User: A glycine sits between a lysine and a glutamate in a loop of my target, a bacterial FAS1-like dehydratase domain-containing protein. My binder is an antibody Fv.

Target: MAKKLLVYDELEVGRKFKPATYTLTKETIGKYAEAVEDRNPLYLDEAQAKNSAFKGLISHPTTAAIYSLASIMTEGEMPPGGIHAKQFFEFHTPARPGDALTTTATVVDKYIKREKKYVVFETTTVNQKGEKIVTGKMTAIIPQ

Starting design: VH: QVQLQQSGAELVKPGASVKLSCKASGYTFTDYFINWVRQRPEQGLEWIGWILVEYSHAQYNEKFKGKATLTTDTSSSTAYMQLSRLTSEDSAVYFCARKYYNEALDYWGQGTLVTVSA VL: DIVMTQSPATLSVTPGDRVSLSCRASQSIRGKLHWYQQKSHESPRLLIKYASTLQSGIPSRFSGSGSGSDFTLSINSVEPEDVGVYYCQNVYGMPPTFGAGTKLELK

Co-folded model of the target and the binder:
Amino acid sequence: MAKKLLVYDELEVGRKFKPATYTLTKETIGKYAEAVEDRNPLYLDEAQAKNSAFKGLISHPTTAAIYSLASIMTEGEMPPGGIHAKQFFEFHTPARPGDALTTTATVVDKYIKREKKYVVFETTTVNQKGEKIVTGKMTAIIPQ
Amino acid sequence: QVQLQQSGAELVKPGASVKLSCKASGYTFTDYFINWVRQRPEQGLEWIGWILVEYSHAQYNEKFKGKATLTTDTSSSTAYMQLSRLTSEDSAVYFCARKYYNEALDYWGQGTLVTVSA
Amino acid sequence: DIVMTQSPATLSVTPGDRVSLSCRASQSIRGKLHWYQQKSHESPRLLIKYASTLQSGIPSRFSGSGSGSDFTLSINSVEPEDVGVYYCQNVYGMPPTFGAGTKLELK
């Protein structure tokens, strides 16, 4: 199924995107930790993680880069020439293996600067218990 | 002043469906979750599910999947729970309660009695 | 599901007594436990969040303690208006589960 492209004029402030759920697995956590070269036992070693303050494996915080865009991407892809210009995350509750992480997104700002069209999204990710995992603010340049 | 006002008692026959309502006032409805909890006589409290109001995103206790359906109407600040294919085991008081993300169920409705009788 | 076991089932007290209500989880829930009070013909009322944090508006005679799998709700001087059923709720697991309750009544 082909997804349409995100279009600046269609991204009105206040637009809400459909929720998207990502299931976090031990495999995903491990692959991300290896990819960013952070082999902290909290992400990789279940026995050591259980003896930690977290009492079990947790996801590397920046794994949020994988799932934080899911809601936006359900309704459109970045057009050619689109740029992910800025990303801020605020981390709340750690994500863990087996969590069903549901992200929602809202357009909160748009502006033109130096002839480039910027759109700002706020994202919120909750787990299956409704706990807040991460909030984000992402700024994209959408040519068109 | 936060208030959750629930619909009145229901008397229904086995096999029927019922739709319970929970009208919120005194706060921004879309900022919160609405949870639903069942209390059967002598059996205490059972969590049914929650709905994140702003996005109509719901999660259910596995026990109630296929039994309960959670919806909202943000224009009327009302949450709904539909219970389907009712049996005598579904006779209970049903509460709605609000929750902010990692917080507890701080305000509860007064409950709705559902009685399923042949 | 995580099973929450409350004891005693019924506790008969005299005003002024110090009482303790027990809640045990079938596994560690790491302090993710809430306490509720339900008076006759009323909805539940939140008392304590996360084992030990007193909800705003709740009298200071109520307190909570415990971690892991063993939790206690204490009332340091029972008042007649404290009669009702007390429920603990696990919020670590899915589904969040309640204990069967402890009924507090006057002698």

How do they meet?

Model: The Fv covers that loop, target Q128 to K132 with G130 in the middle, and the neighbouring strands. Numbering is sequential along each chain. All structures and outcomes here are computed, and none is confirmed by experiment. Each trial is compared with the best design so far, called the reference.

User: VH Y55, in CDR-H2, rests against target K16 and T104 and hydrogen-bonds to T106. Is binding lower or higher after VH Y55H?

Model: Lower, by prediction. Histidine still touches target K16 and T104, but its hydrogen bond goes to T104 instead. The smaller ring probably covers this patch less well.

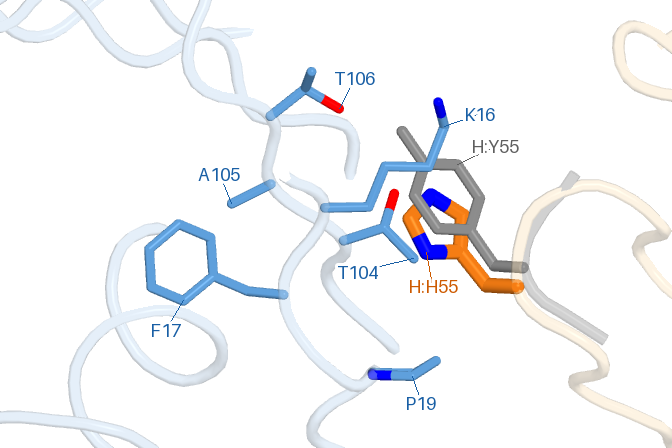
VH Y55H near target K16, T104 and T106, with the old side chain gray, the new one orange and target residues blue. The close-ups each come from a single predicted structure, whose polar contacts are dashed; a bond that most other predictions lack is treated as absent in the text.

User: VH Q59 touches target Q128, and VL R30 hydrogen-bonds to the backbone of target F54 and K55. What is the expected effect of VH Q59S and VL R30Q together with VH Y55L?

Model: They are expected to diminish binding greatly. The complex has no reliable arrangement, so its contacts cannot be read, and no single mutation can be blamed.

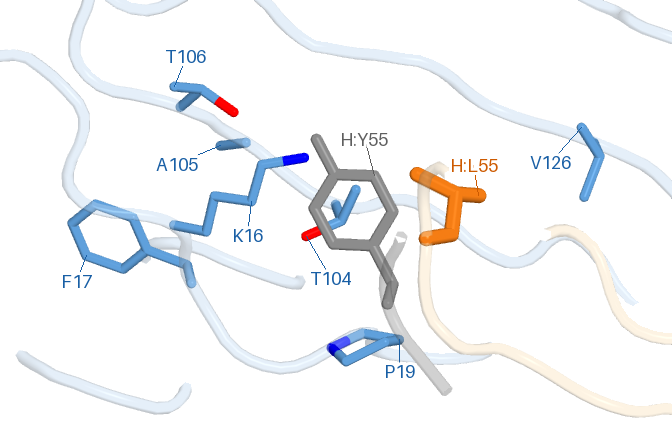
VH Y55L beside target K16, P19, T104 and T106.

User: VH F33 lies on target G130, while VH N102 hydrogen-bonds to target T93 and the K132 backbone. Would VH F33R, Y55N and N102I make a stronger or weaker candidate?

Model: Much weaker, the prediction suggests, with the Fv's placement uncertain. Isoleucine cannot make asparagine's side-chain hydrogen bonds, and two aromatic rings disappear. Any of these losses might contribute.

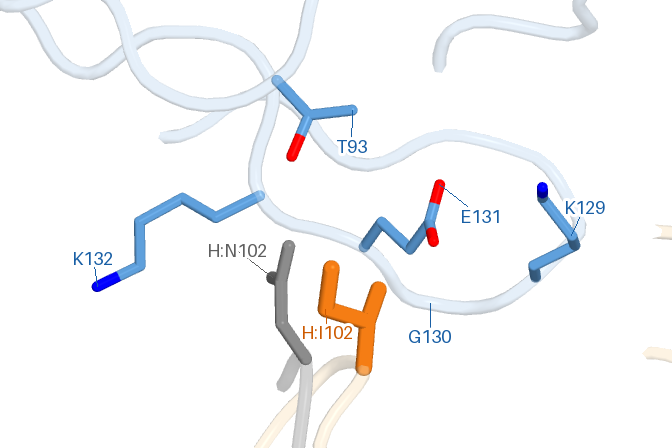
VH N102I overlaid on the reference pose, near target T93, E131 and K132.

User: Is the binder improved by VH F33V alone, replacing that CDR-H1 ring over target G130?

Model: It appears not; predicted binding worsens sharply, and no dependable pose emerges. Glycine leaves its backbone open to a flat ring, and short, branched valine probably cannot fill that space.

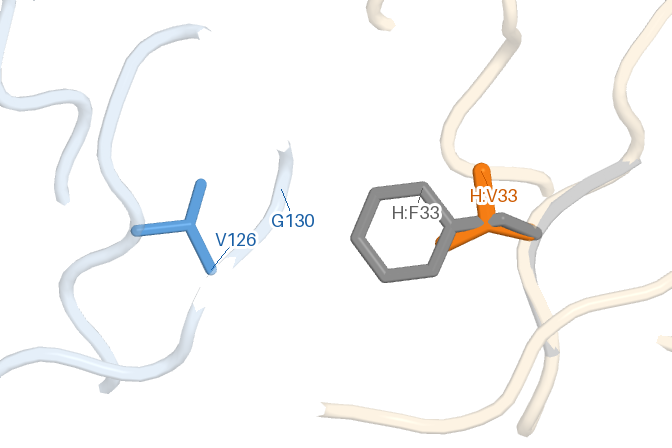
VH F33V overlaid on the reference pose, near target V126 and G130.

User: VL Y92, in CDR-L3, hydrogen-bonds through its backbone to target K129. Would ordering VL Y92F give me a better binder?

Model: No, an equivalent one is predicted, so the reference stays. The bond persists, as one would expect when it does not involve the hydroxyl.

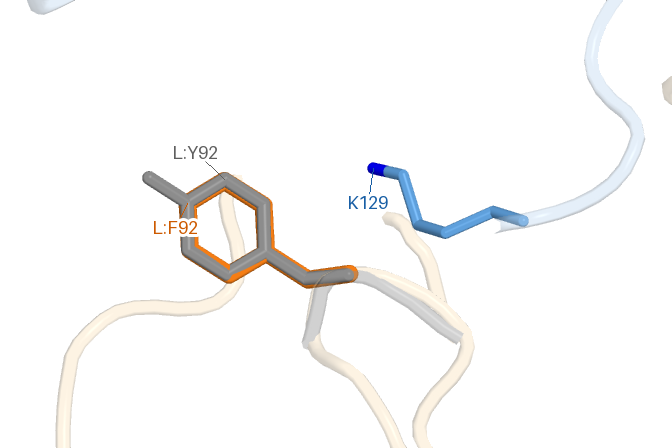
VL Y92F beside target K129.

User: VH Y101 contacts target T124, V126 and K132, VH L105 has no lasting contact, and VL K32 forms a salt bridge with target E131. Is combining VH Y101F, VH L105N and VL K32D a gain or a loss?

Model: Seemingly a wash in the prediction, and none is kept. VH F101 retains target V126 and K132 but loses T124. VL D32 pairs with target K129 but sits near E131, reversing lysine's situation. Either charge may meet both attraction and repulsion here.

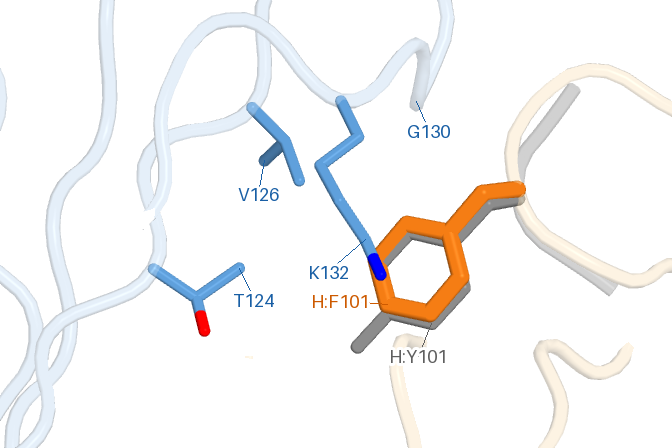
VH Y101F near target T124, V126 and K132.

User: VL M94 lies against target Q128 and K129. VL R30, besides its hydrogen bonds, touches target K55 and sits near the positive R96. Is binding lower or higher after VL R30D and M94Y?

Model: Higher, as modelled, and this becomes the reference. VL Y94 covers the same two residues, while VL D30 only grazes target K55. VH H57 gains target P19, and VL K32 loses both its salt bridge and its closeness to target K129. Less repulsion or broader ring packing could explain the gain, but the trial does not separate them.

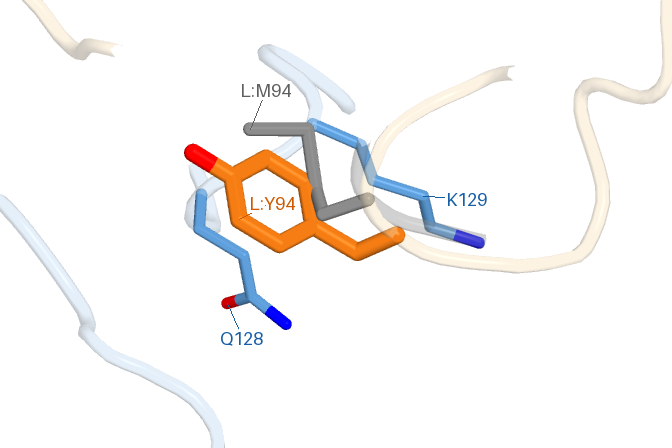
VL M94Y against target Q128 and K129.

User: VH Y55 now touches target P19 and A105 as well. What is the expected effect of VH Y55H with VL Y94E, which replaces the ring on target Q128 and K129?

Model: The pair is expected to diminish binding. VH H55 contacts only target T104 and T124. VL E94 hydrogen-bonds to target Q128 and VL K32 regains its salt bridge, but VH W50 loses its hold on Q128 and VH H57 leaves P19. The new polar contacts apparently fail to repay those losses.

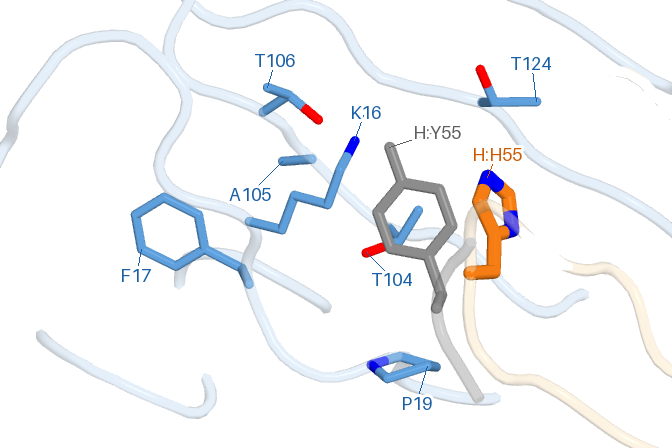
VH Y55H near target K16, P19, T104 and T124.

User: Would VH F33Y, VH Y101F and VL Y94W make a stronger or weaker candidate? The present rings cover target G130, V126 with K132, and Q128 with K129, respectively.

Model: Far weaker, it seems from the prediction, with no trustworthy pose. VH Y101F appeared earlier in a neutral combination, so crowding by the added hydroxyl or the tryptophan is plausible, though unproven.

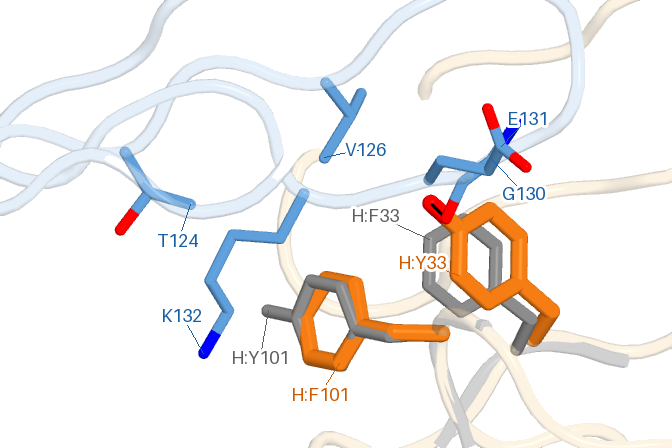
VH Y101F and F33Y near target V126, G130 and K132.

User: Is the binder improved by VH Y55W, where tyrosine spans target K16, P19, T104 and A105 and bonds to T106?

Model: It appears so; predicted binding improves, and the mutation joins the reference. Tryptophan keeps target K16, P19 and T104 without the A105 contact or T106 bond, and VH H57 loses P19. The contacts alone do not explain the gain, though a broader ring may cover the patch more snugly.

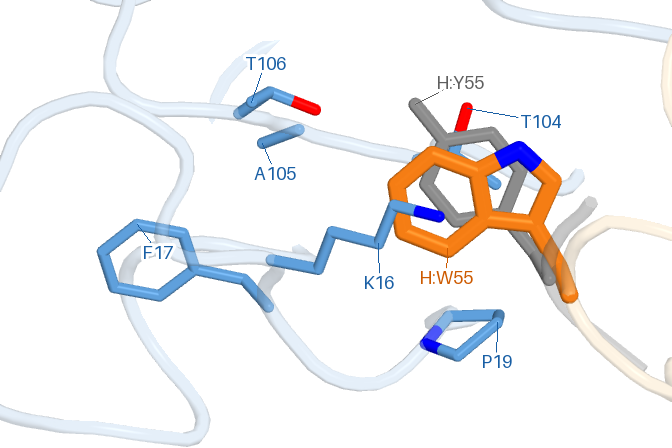
VH Y55W beside target K16, P19 and T104.

User: VH E54, next to that tryptophan, forms a salt bridge with target K16, and VL Y94 still covers target Q128 and K129. Would ordering VH E54Y, VH W55L and VL Y94D give me a better binder?

Model: No, a much worse one is predicted, and its docking is unresolved. Removing a charge pair and two large rings together probably costs too much.

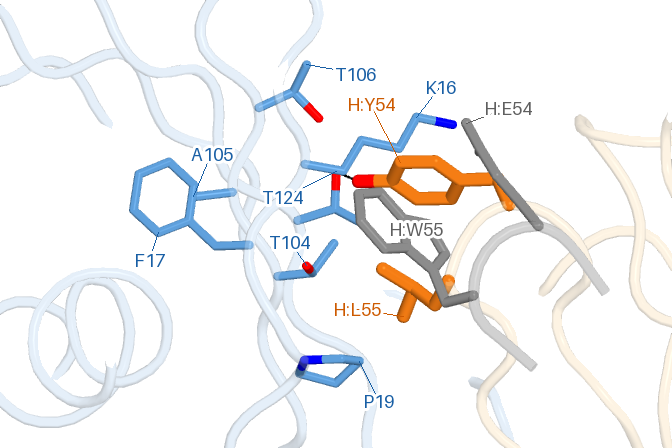
VH W55L and E54Y near target K16, P19 and T104.

User: In CDR-H3, VH Y100 brushes target K132, and VH Y101 leans on target V126 and K132. Is VH Y100R with VH Y101G and VL Y94F a gain or a loss?

Model: Seemingly a large loss in computed binding. VH R100 finds no stable partner, and VH G101 only skims target G130. VH N102 loses both hydrogen bonds and VH E54 its packing on target K16, although VH W55 gains neighbours. VL F94 keeps tyrosine's contacts, so a disturbed CDR-H3 is the likelier cause.

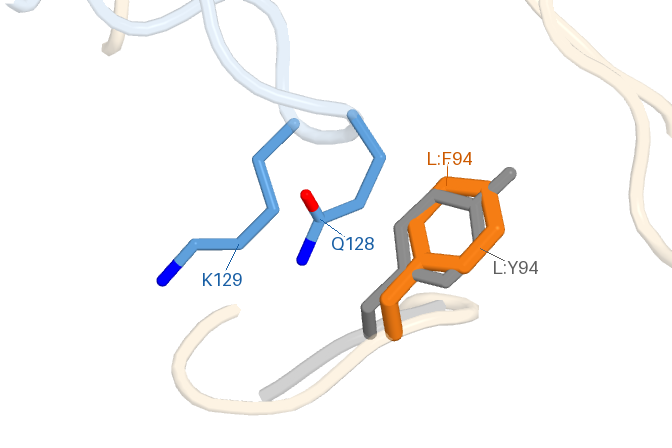
VL Y94F against target Q128 and K129.

User: Returning to the ring on target G130, is binding lower or higher after VH F33L?

Model: Lower, the prediction says. Leucine still reaches target G130, and VH K99 gains a hydrogen bond to the target K129 backbone. A branched side chain probably fits over glycine less closely than a flat one.

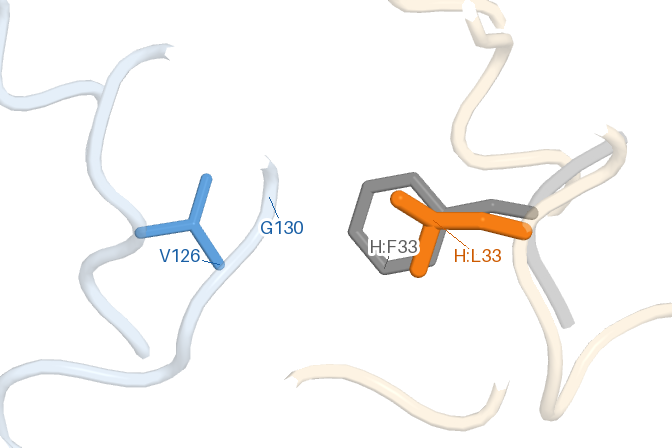
VH F33L near target V126 and G130.

User: What is the expected effect of VH F33M at that same glycine contact?

Model: It is expected to diminish binding. Methionine touches target G130, but VH W55 loses target P19. As with valine and leucine, being hydrophobic seems insufficient without phenylalanine's shape.

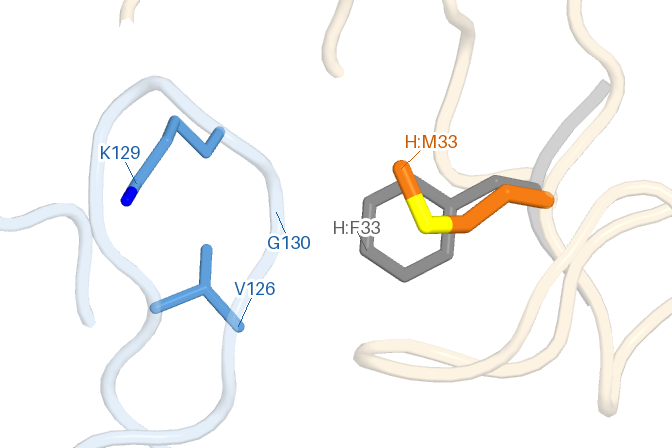
VH F33M near target V126, K129 and G130.

User: In CDR-L1, VL I29 has no regular target contact, VL D30 now rests on target K55, and VL K32 just reaches target E131. Would VL I29W, D30G and K32D make a stronger or weaker candidate?

Model: Stronger, it seems from the prediction, and all three enter the reference. VL W29 takes over the contact with target K55, while VL G30 and D32 make no consistent contact. A ring can lie along lysine's hydrocarbon stem, and glycine may help the loop accommodate it, but no mutation is tested alone.

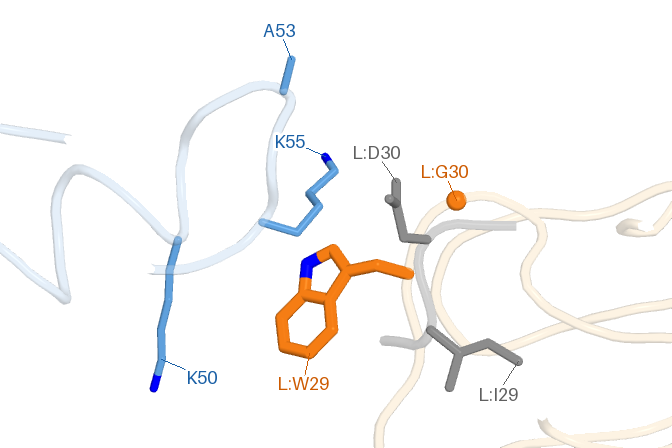
VL I29W and D30G near target K50, A53 and K55.

User: Which design is best overall?

Model: That last reference, carrying VH Y55W and VL I29W, R30G, K32D and M94Y. It is predicted to bind far better than the start, with a confidently modelled interface.

Final design: VH: QVQLQQSGAELVKPGASVKLSCKASGYTFTDYFINWVRQRPEQGLEWIGWILVEWSHAQYNEKFKGKATLTTDTSSSTAYMQLSRLTSEDSAVYFCARKYYNEALDYWGQGTLVTVSA VL: DIVMTQSPATLSVTPGDRVSLSCRASQSWGGDLHWYQQKSHESPRLLIKYASTLQSGIPSRFSGSGSGSDFTLSINSVEPEDVGVYYCQNVYGYPPTFGAGTKLELK

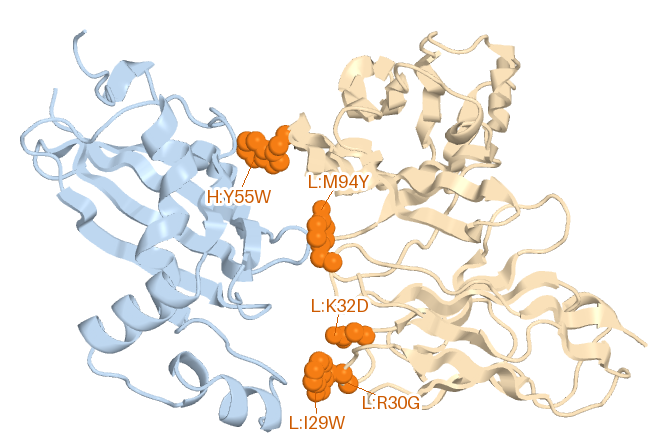
The final complex, with the target pale blue, the binder pale orange and side chains that differ from the start as orange spheres.

User: What does this target want from a binder?

Model: The predictions favor aromatic faces, most clearly phenylalanine at VH 33 over target G130 and tryptophan at VH 55 against target K16, P19 and T104. VL Y94 on target Q128 and K129, VL W29 on target K55, and a ring at VH 101 on target V126 and K132 fit that pattern, though their support comes from combined mutations.

The favored design also keeps its polar contacts: VH E54 with target K16, VH H57 with target T102, VH W50 with the target Q128 backbone, VH N102 with target T93 and K132, and the VL V91 and Y92 backbones with target K129.

The predictions argue against valine, leucine or methionine at VH 33 and histidine at VH 55. Less directly, they disfavor other smaller residues at VH 55, acidic residues at VL 94, and stripping the rings from CDR-H3.